# Side-chain swaps in a minibinder against an SH3 domain-binding glutamic acid-rich-like protein

The target is an SH3 domain-binding glutamic acid-rich-like protein from Acanthomorphata, the spiny-rayed fishes. Its site combines a serine-rich loop, a loop bearing leucine and proline, and neighboring helices. All structures and binding outcomes here are computational predictions, not measurements, and await experimental confirmation.

Target sequence: MVIKVYIASSSGSVAVKKHQQEVVGFLEANRISFQEVDITMLEEQRLWMYRNIPQDRQPEKGNPLPPQIFNEDHYCGDYEDFFQSKENNTVFAFLGLSSQTSVKDSES

Starting binder, 93 residues: ERRRRRRRIFRFIYRHERRFFEYFERYRRRRRRIRRIRRRRRRERLEEELELEFYRELGELILELGGSDEDYWYFMFYFDLEELFELLRRRRR

Co-folded model of the target and the binder:
């Protein structure tokens, strides 16, 4: 299982930079293994990301904005989805990293 | 490569200068109103939402003007909005 976070290493958007950092920082702080996929210079990576976001979850206007989060080929969601999972304490389910985590007995 | 992509976007923006200026000015007016909100958390959230809306809808404008998804990504990745505003403002003098 490989969590992939599609990011833009160069962006004119302050919001995008902030959102990318929040996702990456959370994964690092929780010791969740992941790979950053930089879409700035790599057209193939941008196209793969675009094609693999379900059509009903793509923006009505424009292109999907990073960060975009996948578990291998399975689309987990964007920053809003991640933020909601954090608020609901369901981040591991959101990432498709189940079951080994009986969180109630572990100190976070 | 960064310089080449930046020049490409400059040329596109100059071809459609009036449309981009109008689009950016609407964004700046809305941002100014949001920046007057006293509650920091609400101000920051609304400013983020406005910026994301701006970038999402920019793709539609670029396609309308005959650009491509690649032109949008170059714009997104290789330009600072304040730099673009200054450049367009100077030309409209």

The binder reaches the site mainly through helices 3 and 4, which meet target residues S10 to H19, I39 to R46 and the loop around L65. Each candidate is compared with its parent, the best design so far.

## Y to F at position 55

Binder Y55, on helix 3, hydrogen bonds to the backbone of target G12 and rests against S13. Removing its hydroxyl leaves the ranking about level, so the parent stays. F55 contacts target G12 and S13, while binder E48 loses its packing against target K18. The hydrogen bond appears dispensable.

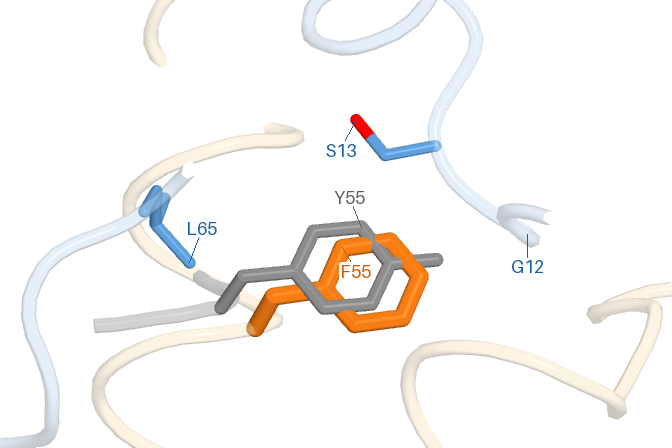
Y to F at position 55, with the old side chain gray, the new one orange, and target G12, S13 and L65 blue. Each close-up shows one of several predicted models, with close polar atoms joined by dashes; only those that persist from model to model count as bonds in the text.

## R to E at position 5

Binder R5, on helix 1, only grazes target M41. The calculation is indifferent to this charge reversal, and R5 remains. E5 has no lasting contact with the target, suggesting a peripheral position.

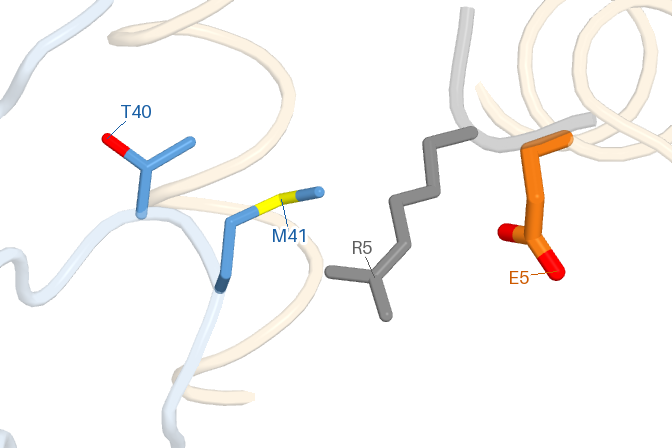
R to E at position 5, near target T40 and M41.

## R to L at position 45

On helix 3, binder R45 forms a salt bridge with target E80. The leucine candidate ranks alongside the parent and is set aside. L45 loses the bridge without replacing it, so that charge pair probably contributes little.

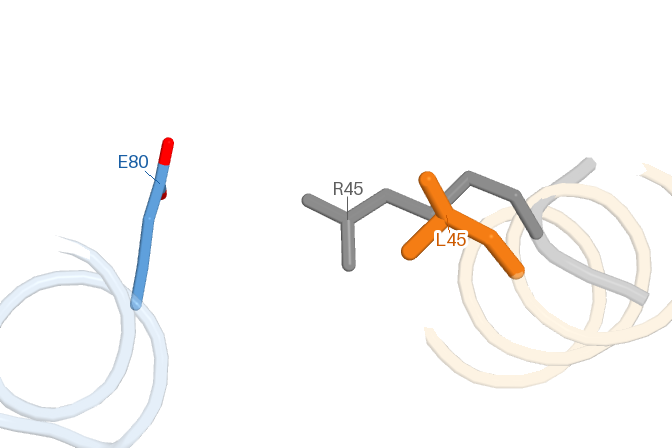
R to L at position 45, with target E80.

## M to E at position 76

Binder M76, on helix 4, lies against target L65 and shares a backbone-to-backbone hydrogen bond with G12. Glutamate is predicted to weaken binding and is dropped. The binder can no longer be placed reliably on the target, plausibly because a carboxylate is costly to bury beside leucine.

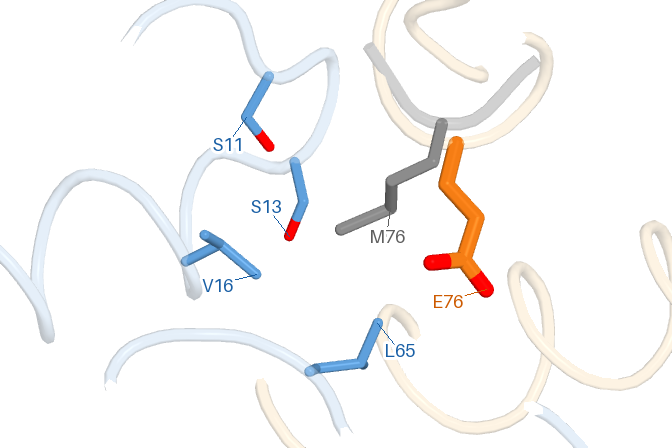
M to E at position 76, among target S11, S13, V16 and L65.

## M to F at position 76

This swap puts an aromatic ring where binder M76 meets target L65 and G12. The candidate outperforms the parent in silico and replaces it. F76 keeps the backbone hydrogen bond and touches target S11, V16, L65 and P66. A broad, rigid ring likely fills this largely nonpolar recess more fully than methionine.

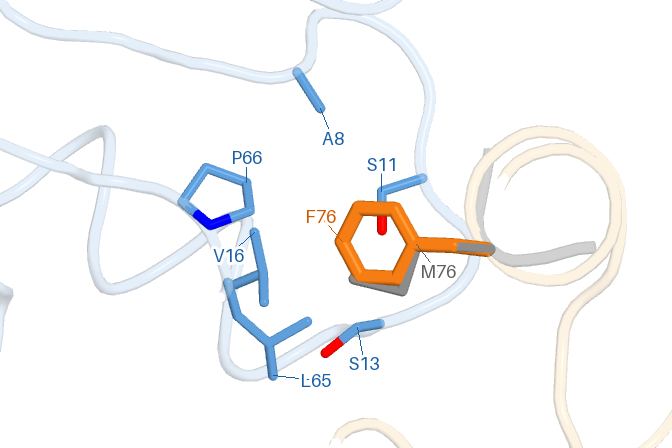
M to F at position 76, among target A8, S11, S13, V16, L65 and P66.

## E to Y at position 70

In the parent, binder E70 on helix 4 makes a salt bridge with target R46 but also sits near the like charge of target E43. Tyrosine is disfavored by the calculation, so E70 stays. Y70 finds no stable partner on the target, and either the lost bridge or the added bulk could be responsible.

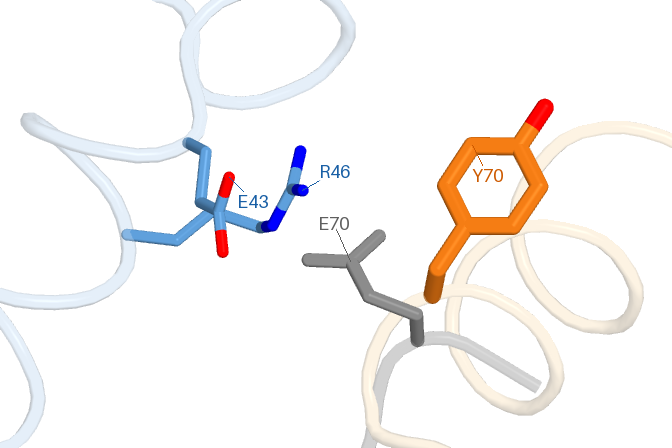
E to Y at position 70, beside target E43 and R46.

## E to A at position 70

Alanine trims away the binder carboxylate near target E43 and R46. Predicted binding is essentially unchanged, and the parent is retained. A70 makes no persistent target contact, while binder W73 gains one with target L65. Since alanine also gives up the bridge, that loss alone seems not to explain the tyrosine result; the large ring may be harder to accommodate.

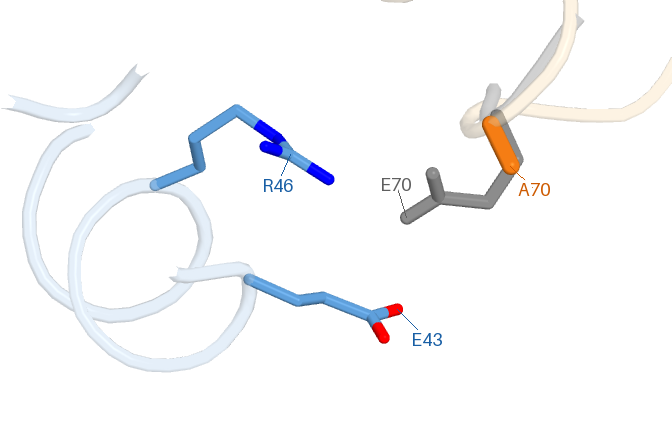
E to A at position 70, beside target E43 and R46.

## D to E at position 80

Binder D80 sits in a loop, touching target G12. Lengthening it neither raises nor lowers the ranking appreciably, and the swap is not kept. The new glutamate only brushes G12. Salt bridges appear from binder R45 to target E80 and from binder E57 to target K61, apparently without net benefit.

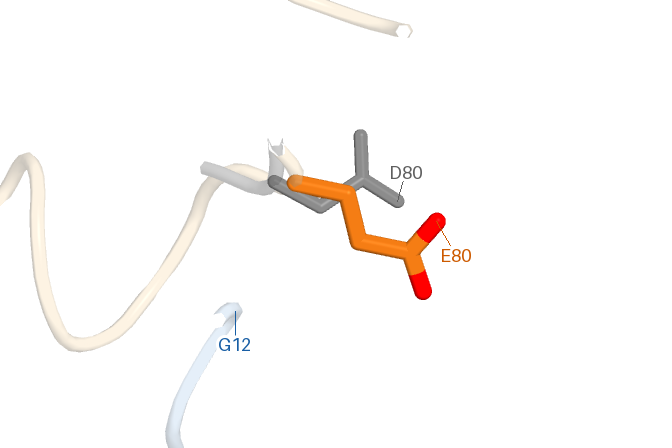
D to E at position 80, next to target G12.

## Y to D at position 55

Binder Y55 now leans against target S13 and L65. The aspartate candidate is a far poorer predicted binder and is discarded. No dependable bound arrangement emerges. A short, charged side chain probably both removes the ring's packing and resists being shielded from water.

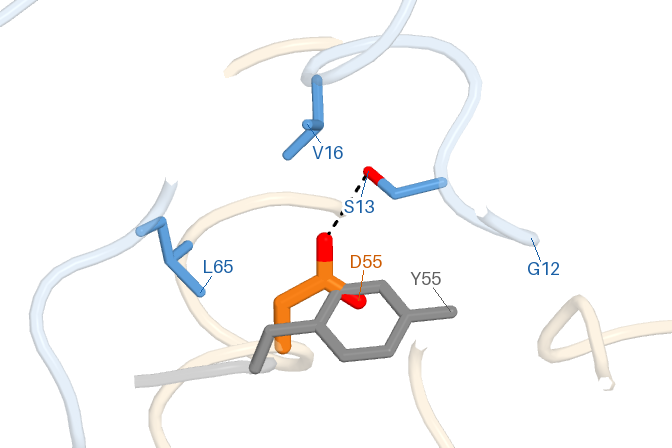
Y to D at position 55, with target G12, S13, V16 and L65.

## Y to W at position 55

Tryptophan enlarges the binder ring that touches target S13 and L65. This candidate ranks higher and becomes the parent. W55 lies against target S13, and packing against target A15 passes from binder E48 to E51. The contacts do not clearly explain the gain, though the larger ring may seat helix 3 better. Taken together, the swaps here suggest a preference for broad aromatic surface.

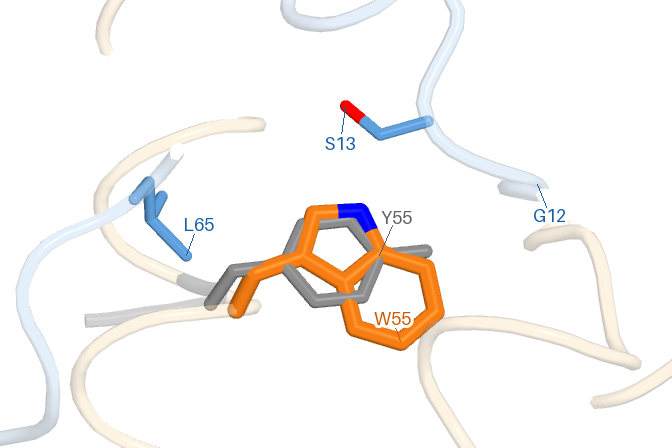
Y to W at position 55, with target G12, S13 and L65.

## R to K at position 56

Binder R56, on helix 3, contacts target L65. Lysine performs about equally in silico and is not adopted. K56 touches the same leucine, so either side chain's hydrocarbon stem may suffice.

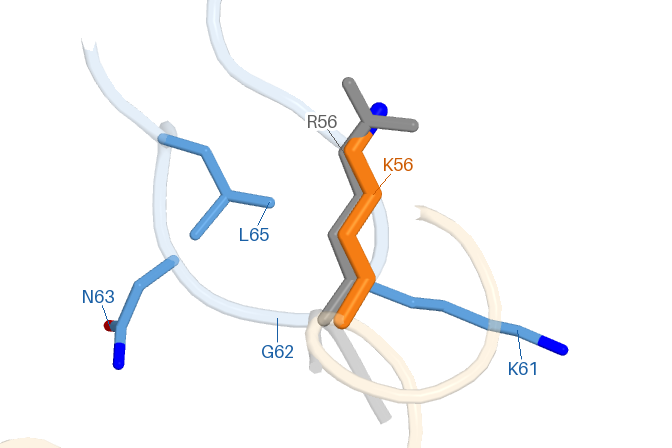
R to K at position 56, near target K61, G62, N63 and L65.

## Y to F at position 72

On helix 4, binder Y72 rests against target N63. Deleting its hydroxyl is predicted to strengthen binding greatly, and this candidate is the new parent. F72 reaches target L65 as well as N63. Binder F76 gains a backbone hydrogen bond to target S11, and binder E70 again lies near target E43. The ring likely settles against leucine more easily without a polar group to accommodate.

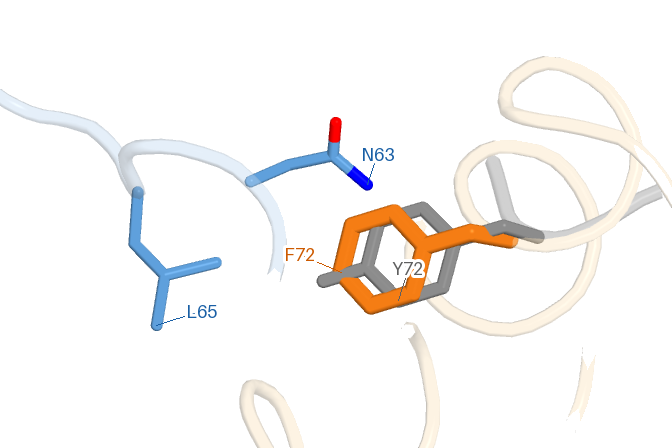
Y to F at position 72, beside target N63 and L65.

## E to R at position 49

Binder E49 is on helix 3 but has no regular target partner. With arginine, the candidate underperforms in silico and is dropped. R49 does not engage the target either. Elsewhere, binder E48 shifts its packing from target H19 to A15 and K18, binder R56 picks up target L65, and binder D80 leaves target G12. The effect may be indirect, with the reversed charge disturbing the helix in an already arginine-rich binder.

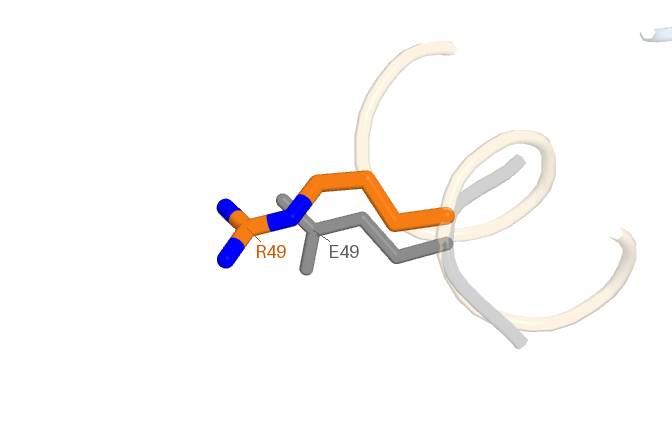
E to R at position 49, with no target residue close enough to draw.

## I to L at position 37

Binder I37 occupies a loop and does not engage the target. The calculation has no clear preference between the two isomers, so I37 stays. L37 is also outside the interface, which probably explains the tolerance.

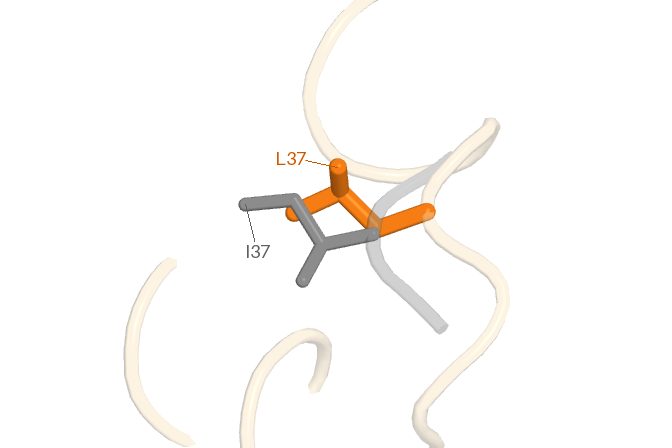
I to L at position 37, with no target residue in range.

## E to D at position 1

E1, at the binder's amino terminus, has no sustained target contact. Shortening it makes little difference to predicted binding, and the parent stands. D1 keeps the charge and likewise finds no partner.

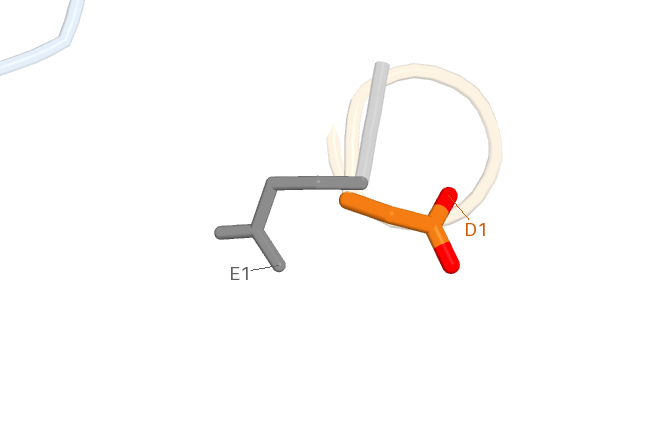
E to D at position 1, with no target residue nearby.

## L to E at position 63

Binder L63 belongs to helix 3 and lacks a consistent target contact. The glutamate candidate roughly ties with the parent and is not carried forward. E63 stays off the target too, and binder E60 loses its hydrogen bond to the backbone of target G62, seemingly at little cost.

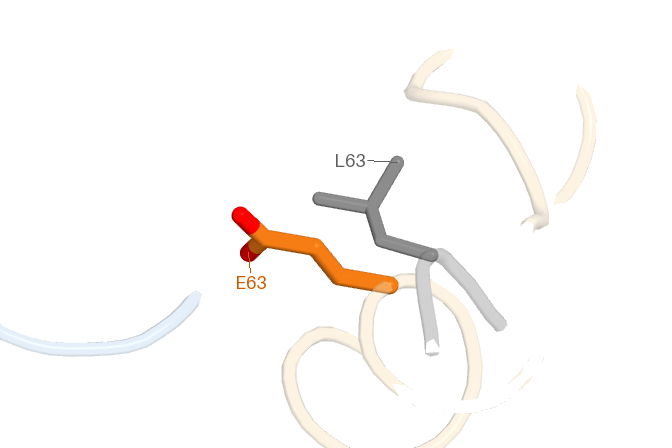
L to E at position 63, with no target residue near enough to show.

## E to T at position 51

Binder E51, on helix 3, hydrogen bonds to target S13 and the backbone of V14 and A15, fitting closely against these residues. The threonine candidate ranks far lower, so E51 is retained. T51 merely skims S13 and A15, and binder F76 loses its backbone hydrogen bond to target S11 and its contact with S13. Glutamate probably caps the start of the target helix, where exposed backbone NH groups suit a negative charge. Threonine is neutral and likely too short.

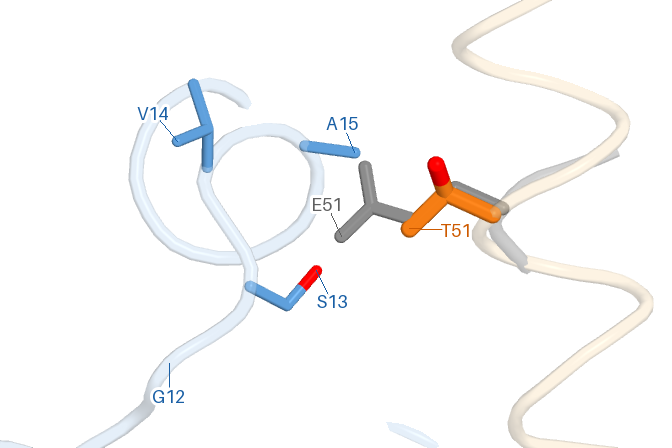
E to T at position 51, with target G12, S13, V14 and A15.

## The final design and what the predictions favor

The best design carries M to F at position 76, Y to W at position 55 and Y to F at position 72. It ranks far higher than the start, and its interface is modelled with confidence.

Final binder: ERRRRRRRIFRFIYRHERRFFEYFERYRRRRRRIRRIRRRRRRERLEEELELEFWRELGELILELGGSDEDFWYFFFYFDLEELFELLRRRRR

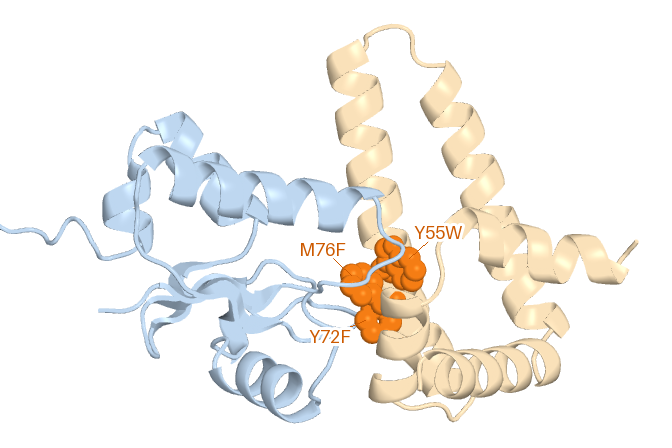
The final complex, with the target pale blue, the binder pale orange, and side chains that differ from the start as orange spheres.

The predictions favor a cluster of aromatic binder residues against the target's serine-rich loop and its nonpolar V16, L65 and P66. Among the side chains tried, phenylalanine does best at positions 72 and 76, and tryptophan at 55. Removing a tyrosine hydroxyl helps greatly at 72 but is neutral at 55, so its value depends on the setting. Binder W73 and F77 extend the modelled interface across target I39 and R46, although no swap tests them.

The polar residue with the clearest support is binder E51, whose reach and charge appear to suit the backbone of target V14 and A15. By contrast, the salt bridges of binder R45 and E70 can each be lost with little predicted effect, and the swaps at binder positions 1, 5, 37, 56, 63 and 80 offer no gain.

The calculations disfavor acidic residues at binder positions 55 and 76, threonine at 51, tyrosine at 70 and arginine at 49. They favor keeping glutamate at 51 and placing large, uncharged rings at 55, 72 and 76.